Biochemist: An arginine stands out at this site, on a helix it shares with a histidine and an aspartate. The target is 2,4-dihydroxyhept-2-ene-1,7-dioic acid aldolase from Rhizobium sp. Root1204, and the binder is a nanobody, numbered sequentially.

Target: MREATTRFATENGQKYLTQLCKHFAHKIDVTQSGDQGELRFSCGTGYLKAKSDGLHIRVLSPDDTNLNDTKSVIEDHLLRFAFRENAGPLVWYPVGSATVNFLEDKDDQD

Starting nanobody: QVQLVESGGGLVQAGGSLRLSCAASGSIVSTKTMGWYRQAPGKQRELVAAIYPAGIIDYADSVKGRFTLSRDNAKNTVYLQMNSLKPEDTAVYYCNVGMPRGYWGQGTQVTVSS

Computed backbone of the complex, before any changes:
Amino acid sequence: MREATTRFATENGQKYLTQLCKHFAHKIDVTQSGDQGELRFSCGTGYLKAKSDGLHIRVLSPDDTNLNDTKSVIEDHLLRFAFRENAGPLVWYPVGSATVNFLEDKDDQD
Amino acid sequence: QVQLVESGGGLVQAGGSLRLSCAASGSIVSTKTMGWYRQAPGKQRELVAAIYPAGIIDYADSVKGRFTLSRDNAKNTVYLQMNSLKPEDTAVYYCNVGMPRGYWGQGTQVTVSS
């Protein structure tokens, strides 16, 4: 499995989480619970978490090709929804092993 | 550098059909989000249809069931099949790669007469 994470810095993280989940609910398997969401594409799964510092996104896919597709579909929708924020491309950080718990990590990302 | 060439616009009666084409330079169609926007006089540019690298296709609600977006990677070309055209579909249609910014085509006029 391949994994990557990013954060979209915004005060509107919950708004975009809800918008992404609502948009994709007609196309794929979507779960939303409060400030968390799960988007299950054929190429991989996106895990969304709205925090005070933005929308945190983790993607998990079977290989690098599928990982890039999963990143792109989420990023391109997010940036279209958030066009007024004039954000540049997201910076994605690869994760070597799946032992890092993105949602419940007790430390900061450093 | 990316160049986009749109074709297929024109004048058509309400209820008719048109097929727009957008040919891209290079092999970017399968690895980039590509789509069609339109802008009517005095209106903001709006998304019509987009295809994403994951094969997800989005349509504006106003065109669902009438328009079909498809991609031919061998020709680096996307097509917008527009059926059951209405006067409110009258606009300049722009091809785009690398949404929401990126490269835009020159636009092709679609005019639907009643």

Structural biologist: That is the target's Arg80, beside His77 and Asp76. The structures and outcomes here all come from computation, not from an assay. Mutated residues always belong to the nanobody, and the partners they touch belong to the target.

Biochemist: The first trial combines Ala54Gly and Ile56Thr in CDR2 with Met99Ala and Arg101Lys in CDR3. What do the old residues touch?

Structural biologist: Ile56 rests against target Lys27, Phe41 and Val73. Ala54 grazes Cys43 and Asp69, Met99 grazes Asp76, and Arg101 grazes Asn86. The variant ranks far worse than the start, with no reliable placement. Trimming these side chains may sacrifice hydrophobic contact.

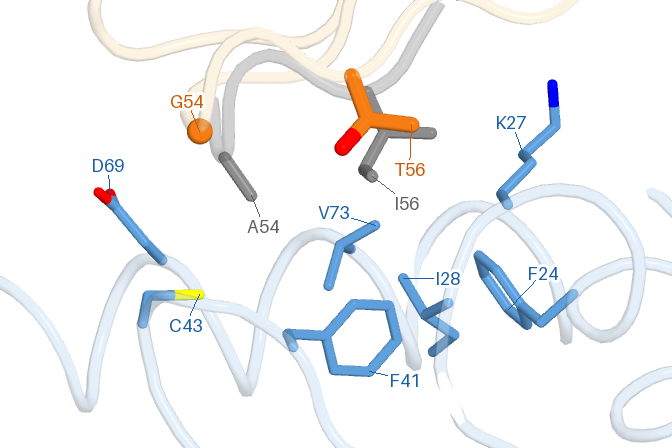
Ile56Thr and Ala54Gly overlaid on the earlier pose near target Lys27, Phe41 and Val73, with old side chains gray, new ones orange and target residues blue. These views use one predicted model apiece and draw its polar contacts as dashes; the description keeps to bonds found in a majority of the models.

Biochemist: What about Thr33Glu, Pro53Ile, Ile57Tyr and Asp58Ser?

Structural biologist: Thr33, in CDR1, hydrogen-bonds to target Asp76. Pro53 lies against Asp69 and Ser72, and Ile57 bonds to Lys27 through its backbone. Asp58 hydrogen-bonds to His23 and His77 and forms salt bridges with Lys27 and Arg80. Predicted affinity falls sharply, and the pose is uncertain. Serine cannot form those bridges, and Glu33 might repel Asp76.

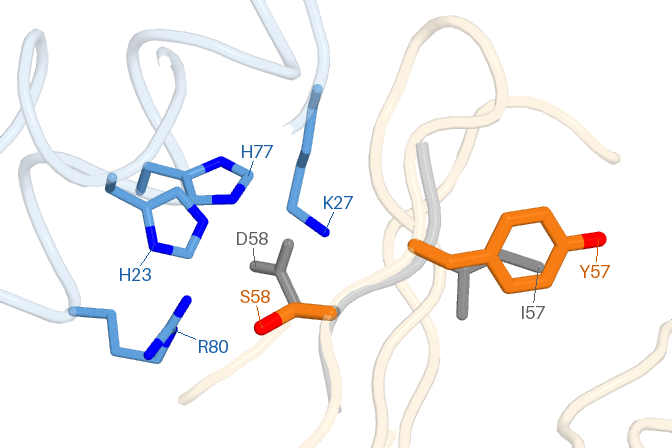
Asp58Ser and Ile57Tyr overlaid on the earlier pose, with target His23, Lys27, His77 and Arg80.

Biochemist: And Tyr52Phe with Pro100Glu?

Structural biologist: Tyr52, in CDR2, lies across target Val73, Asp76 and His77, hydrogen-bonding to His77 and Arg80. Pro100 touches Leu79. The pair is expected to hurt badly. No dependable pose emerges, perhaps because the hydroxyl is gone and a charge faces leucine.

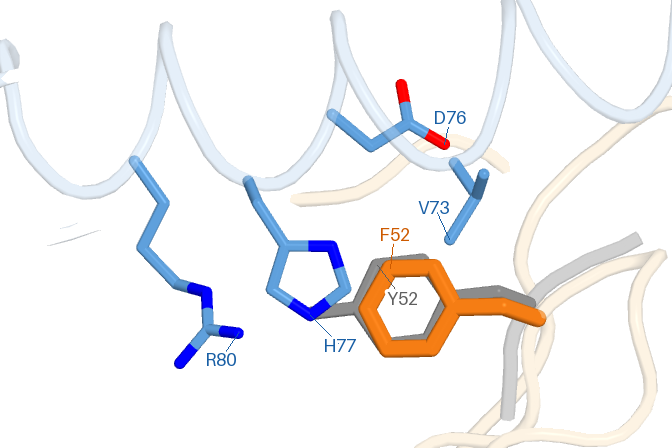
Tyr52Phe beside target Val73, Asp76, His77 and Arg80.

Biochemist: Suppose CDR3 takes Pro100Phe and Arg101Gly.

Structural biologist: These replace the contacts with target Leu79 and, faintly, Asn86. This is expected to be a much weaker binder, and its placement is unclear. A bulky ring beside a flexible glycine could reshape the loop.

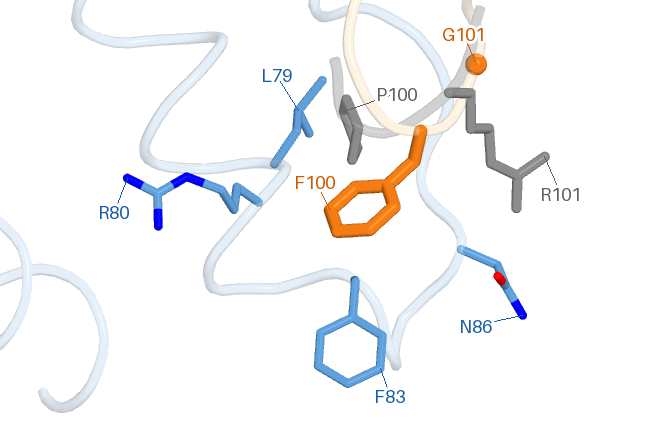
Pro100Phe and Arg101Gly overlaid on the earlier pose, near target Leu79, Phe83 and Asn86.

Biochemist: How does Tyr52Phe fare with Arg101Asp?

Structural biologist: Tyr52 bonds to target His77 and Arg80, while Arg101 only brushes Asn86. The combination ranks far worse and has no trustworthy pose. The missing hydroxyl is again a suspect, though the charge reversal could contribute.

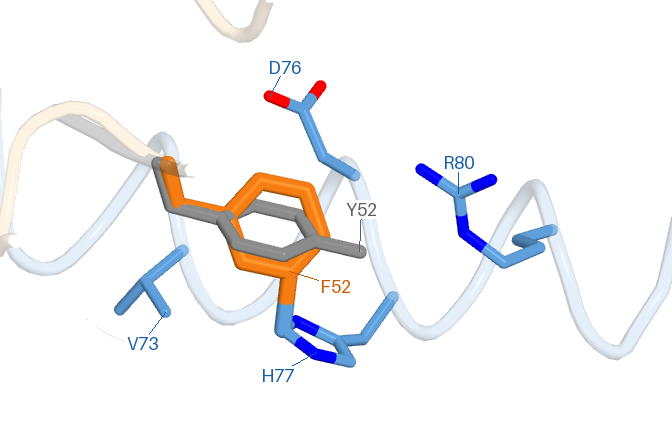
Tyr52Phe with target Val73, Asp76, His77 and Arg80.

Biochemist: Then Thr33Leu and Arg101Glu?

Structural biologist: Thr33 supplies a hydrogen bond to target Asp76, and Arg101 its light touch on Asn86. These mutations are predicted to diminish binding greatly, leaving the arrangement unresolved. Leucine offers the aspartate no polar partner, which may be part of it.

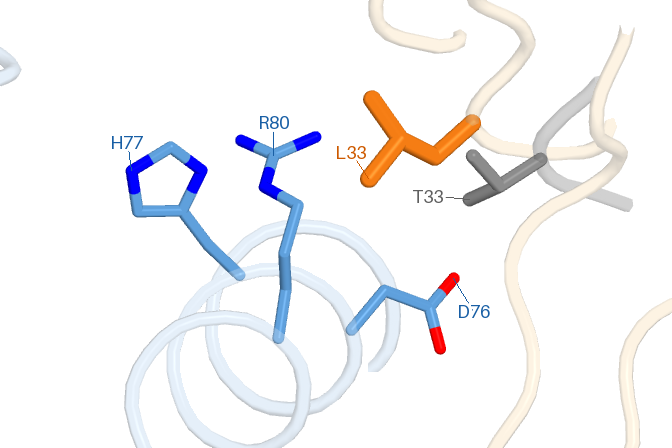
Thr33Leu near target Asp76, His77 and Arg80.

Biochemist: What happens with Lys32Arg, Ile57Tyr, Pro100Tyr and Arg101Gly?

Structural biologist: Lys32, in CDR1, has no consistent partner. Ile57's backbone holds target Lys27, Pro100 meets Leu79, and Arg101 skims Asn86. Predicted affinity falls steeply, without a credible pose. An aromatic residue followed by glycine may again disturb CDR3.

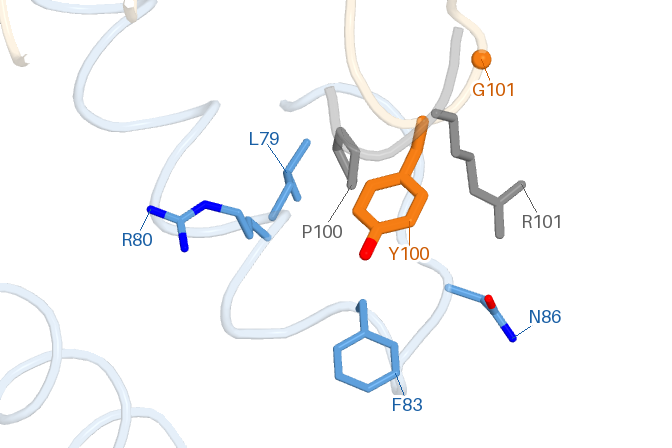
Pro100Tyr and Arg101Gly overlaid on the earlier pose, near target Leu79, Arg80 and Phe83.

Biochemist: Take Thr33Ser, Tyr52Glu, Pro53Val and Pro100Ile.

Structural biologist: The old residues line the target helix, from Pro53 at Asp69, through Thr33 and Tyr52 around Asp76, to Pro100 at Leu79. The set is expected to hurt severely, and no clear complex forms. Glutamate plausibly forfeits the ring's contacts while bringing negative charge near Asp76.

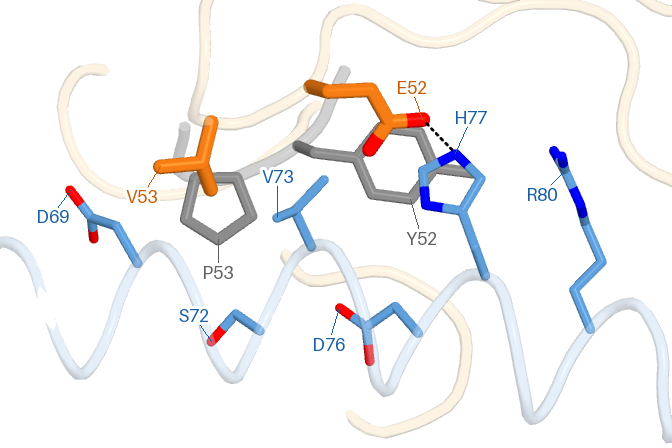
Tyr52Glu and Pro53Val with target Asp69, Val73, Asp76 and His77.

Biochemist: And Tyr52Ala with Asp58Glu?

Structural biologist: Both old residues engage target His77 and Arg80. The variant ranks far worse, with no settled orientation. Alanine probably leaves a gap, and glutamate, though still negative, may be too long for aspartate's network.

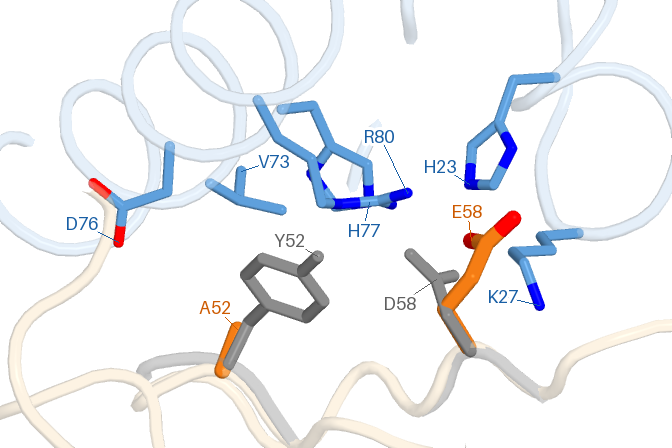
Asp58Glu and Tyr52Ala overlaid on the earlier pose, with target Lys27, His77 and Arg80.

Biochemist: What do Ile57Val and Arg101Phe do?

Structural biologist: Ile57 uses its backbone to reach target Lys27, and Arg101 hardly meets Asn86. Binding is predicted to diminish sharply, and the pose is unreliable. The contacts don't explain this, since valine keeps the same backbone.

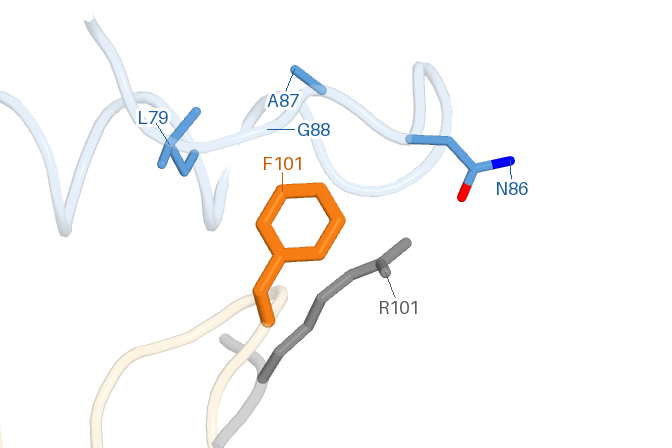
Arg101Phe near target Leu79, Asn86 and Ala87.

Biochemist: How about Thr33Asn, Met99Arg, Pro100Met and Arg101Ser?

Structural biologist: Thr33 bonds to target Asp76, Met99 grazes it, Pro100 touches Leu79, and Arg101 brushes Asn86. Predicted affinity rises, making this the best design so far, and all four carry forward. Asn33 hydrogen-bonds to the backbone of target Ser72, and Arg99 settles against Asp76. Met100 touches Arg80 and bonds through its backbone to Asp76, while Ser101 skims Pro89. Nanobody Lys32 gains a salt bridge to Asp69, and Tyr52 now bonds to Asp76 instead of His77.

Replacing proline frees a backbone NH, and asparagine reaches farther than threonine. Both may improve the fit along the helix, but no mutation earns the credit alone.

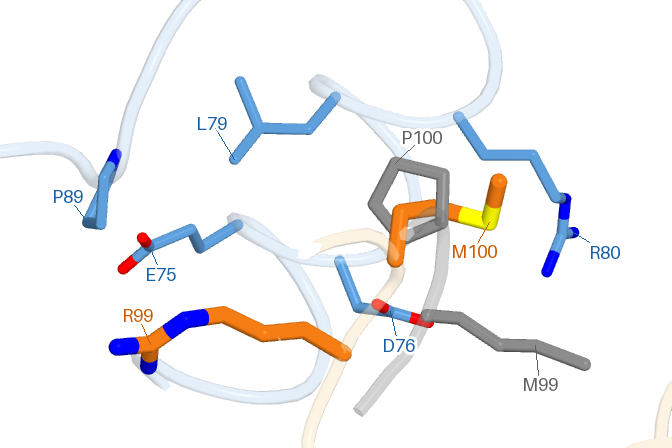
Pro100Met and Met99Arg with target Asp76, Leu79 and Arg80.

Biochemist: From that design, what if Asn33Thr and Arg99Met restore two original residues?

Structural biologist: Asn33 holds the backbone of target Ser72, and Arg99 leans on Asp76. The reversion ranks far worse than the best design so far and lacks a convincing pose. So the mutations at 100 and 101 seem insufficient by themselves, and the lost Ser72 bond may matter.

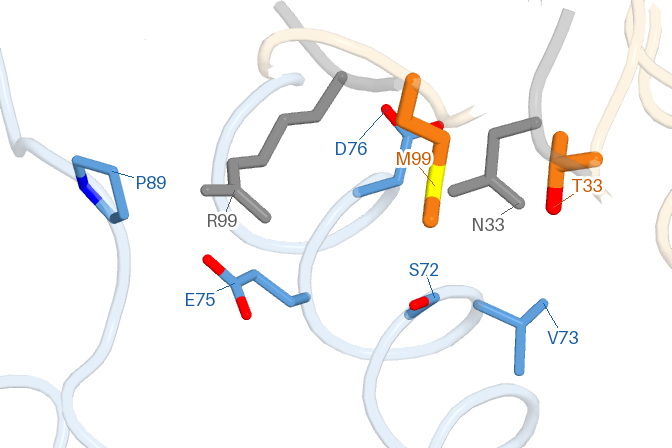
Arg99Met and Asn33Thr near target Ser72, Glu75 and Asp76.

Biochemist: Consider Ala54Leu, Ile56Lys, Ile57Met and Arg99Leu.

Structural biologist: Ala54 grazes target Ser42 and Cys43, Ile56 contacts Lys27 and Phe41, Ile57 bonds to Lys27, and Arg99 meets Asp76. A far weaker binder is expected, with its position in doubt. Lys56 might repel Lys27, and Leu54 might crowd the target loop.

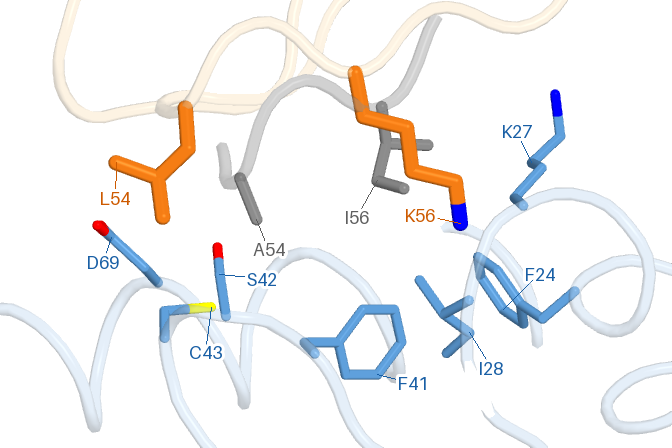
Ile56Lys and Ala54Leu overlaid on the earlier pose, near target Lys27, Phe41 and Cys43.

Biochemist: And Asn33Gln, Tyr52His, Pro53Lys and Ile56Trp?

Structural biologist: Asn33 bonds to target Ser72, and Tyr52 to Asp76 and Arg80. Pro53 sits against Asp69 and Val73, and Ile56 against Lys27 and Phe41. Predicted affinity falls a long way, and no firm pose results. Histidine may lack tyrosine's reach, and tryptophan may be too large.

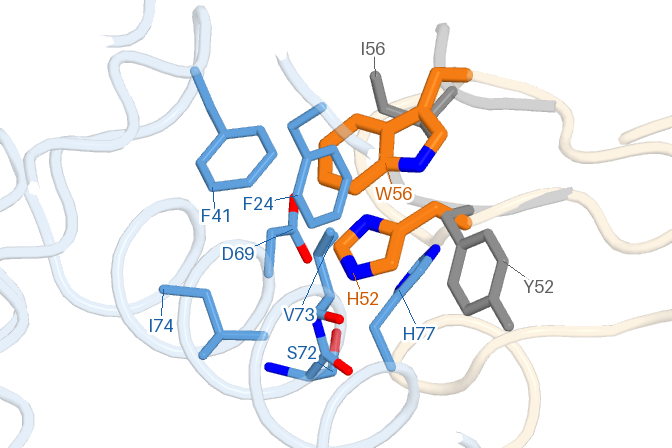
Ile56Trp and Tyr52His overlaid on the earlier pose, near target Phe24, Phe41, Val73 and His77.

Biochemist: What of Pro53Leu, Asp58Gly, Arg99Ile and Ser101Phe?

Structural biologist: Asp58 bridges target Lys27 and Arg80. Pro53 touches Asp69 and Val73, Arg99 touches Asp76, and Ser101 skims Pro89. Together the mutations are expected to hurt greatly, leaving the docking uncertain. Losing the carboxylate is a likely contributor.

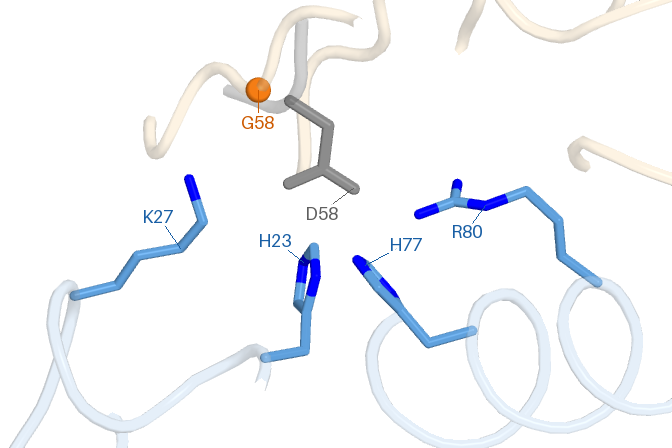
Asp58Gly overlaid on the earlier pose, with target His23, Lys27, His77 and Arg80.

Biochemist: Now Pro53Glu, Asp58Val, Arg99Phe and Met100Phe?

Structural biologist: Pro53 adjoins target Asp69, Asp58 pairs with Lys27 and Arg80, and Arg99 and Met100 both meet Asp76. This ranks far worse, with no reliable geometry. Valine cannot satisfy the basic cluster, and Glu53 could repel Asp69.

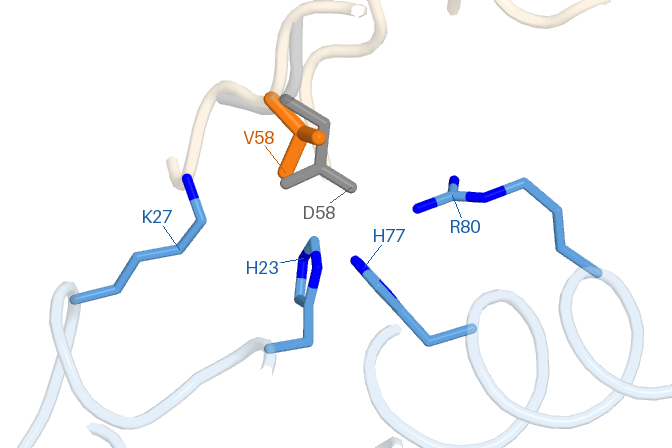
Asp58Val overlaid on the earlier pose, facing target His23, Lys27, His77 and Arg80.

Biochemist: How do Lys32Arg, Asn33Thr, Arg99Met and Met100Phe compare?

Structural biologist: Lys32 pairs with target Asp69, Asn33 bonds to Ser72, Arg99 contacts Asp76, and Met100 contacts Asp76 and Arg80. They are predicted to diminish binding heavily, and the placement is doubtful. This includes the earlier double reversion, so it says little about Arg32 or Phe100.

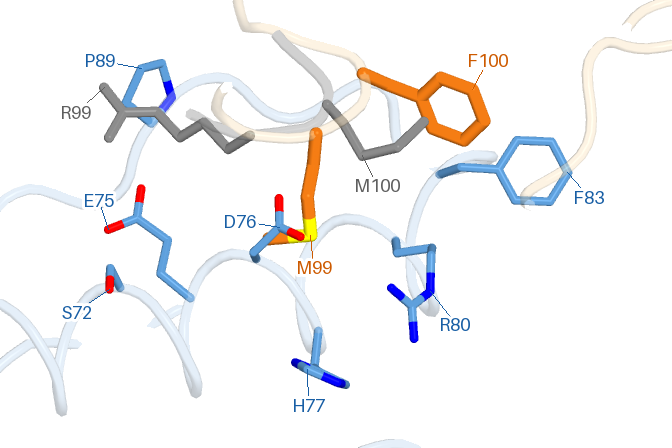
Arg99Met and Met100Phe overlaid on the earlier pose, near target Asp76, Arg80 and Phe83.

Biochemist: And Gly55Asp with Arg99Met?

Structural biologist: Gly55, in CDR2, has no lasting target contact, and Arg99 rests on Asp76. The pair is expected to help, and both enter the best design so far. Met99 keeps the Asp76 contact, while Asp55 finds no regular partner, so the contacts don't explain the gain. Methionine's acceptance here suggests that Asn33Thr caused the earlier reversion's drop, although Asp55 could be compensating.

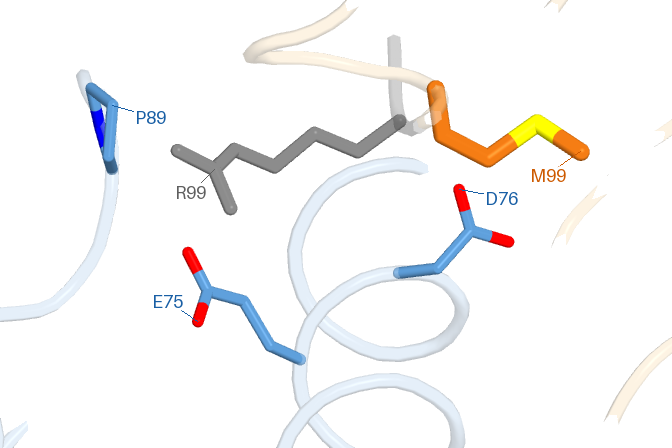
Arg99Met beside target Glu75, Asp76 and Pro89.

Biochemist: On that background, what about Lys32Arg, Tyr52Phe, Met100Tyr and Ser101Gly?

Structural biologist: Lys32 pairs with target Asp69, Tyr52 bonds to Asp76 and Arg80, Met100 now rests on Leu79, and Ser101 has no stable partner. Predicted affinity falls substantially. Arg32 leaves Asp69 for Ser72 and Asp76. Phe52 keeps the ring contacts but loses the hydrogen bonds. Tyr100 only brushes Leu79, Arg80 and Phe83, Gly101 holds nothing, and nanobody Pro53 loses Val73. These shifts probably loosen the grip on the helix.

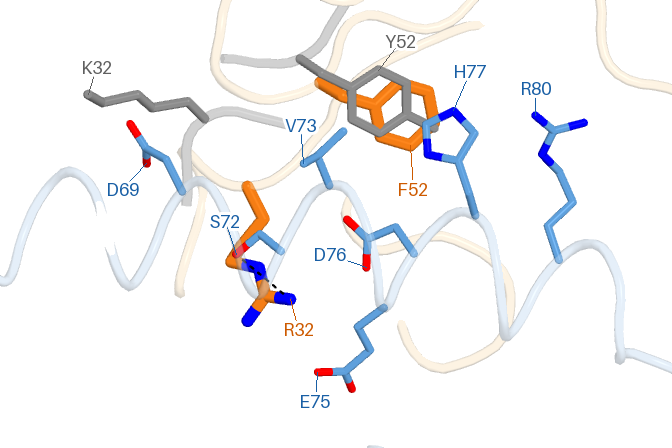
Tyr52Phe and Lys32Arg with target Asp69, Ser72, Asp76 and Arg80.

Biochemist: Which design comes out best overall?

Structural biologist: The one carrying Thr33Asn, Gly55Asp, Pro100Met and Arg101Ser, with Met99 restored. It ranks far better than the start, and its predicted interface is moderately confident.

Final nanobody: QVQLVESGGGLVQAGGSLRLSCAASGSIVSTKNMGWYRQAPGKQRELVAAIYPADIIDYADSVKGRFTLSRDNAKNTVYLQMNSLKPEDTAVYYCNVGMMSGYWGQGTQVTVSS

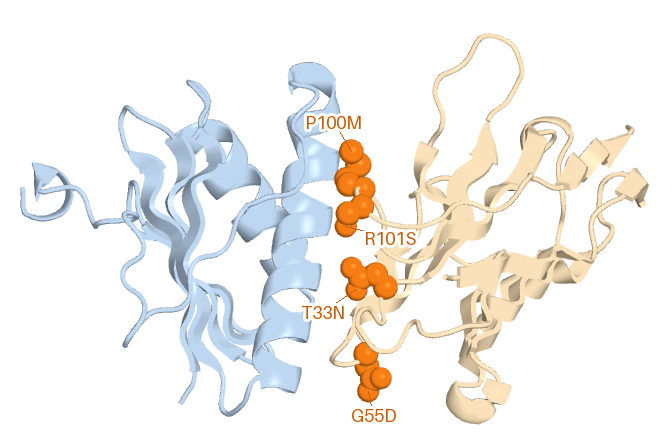
The final complex, with the target pale blue, the nanobody pale orange and side chains that differ from the start as orange spheres.

Biochemist: So what does this target want from a binder?

Structural biologist: The predictions favor a short acidic side chain, Asp58, among target His23, Lys27, His77 and Arg80. Beside it they favor Tyr52, with its ring on the helix and its hydroxyl bonding to Asp76 and Arg80. Along that helix, nanobody Lys32 complements Asp69, Asn33 reaches the Ser72 backbone, and flexible methionines at 99 and 100 cover Asp76 and Leu79. Compact, nonpolar Pro53 and Ile56 fit against Val73 and Lys27 respectively, while the Ile57 backbone bonds to Lys27 and framework Leu47 touches Arg80.

Because the mutations always come in groups, these preferences remain inferences. The predictions argue against replacing the nanobody's Tyr52 or Asp58, even conservatively, putting an aromatic residue at 100, or placing like charges near the target's Lys27, Asp69 and Asp76.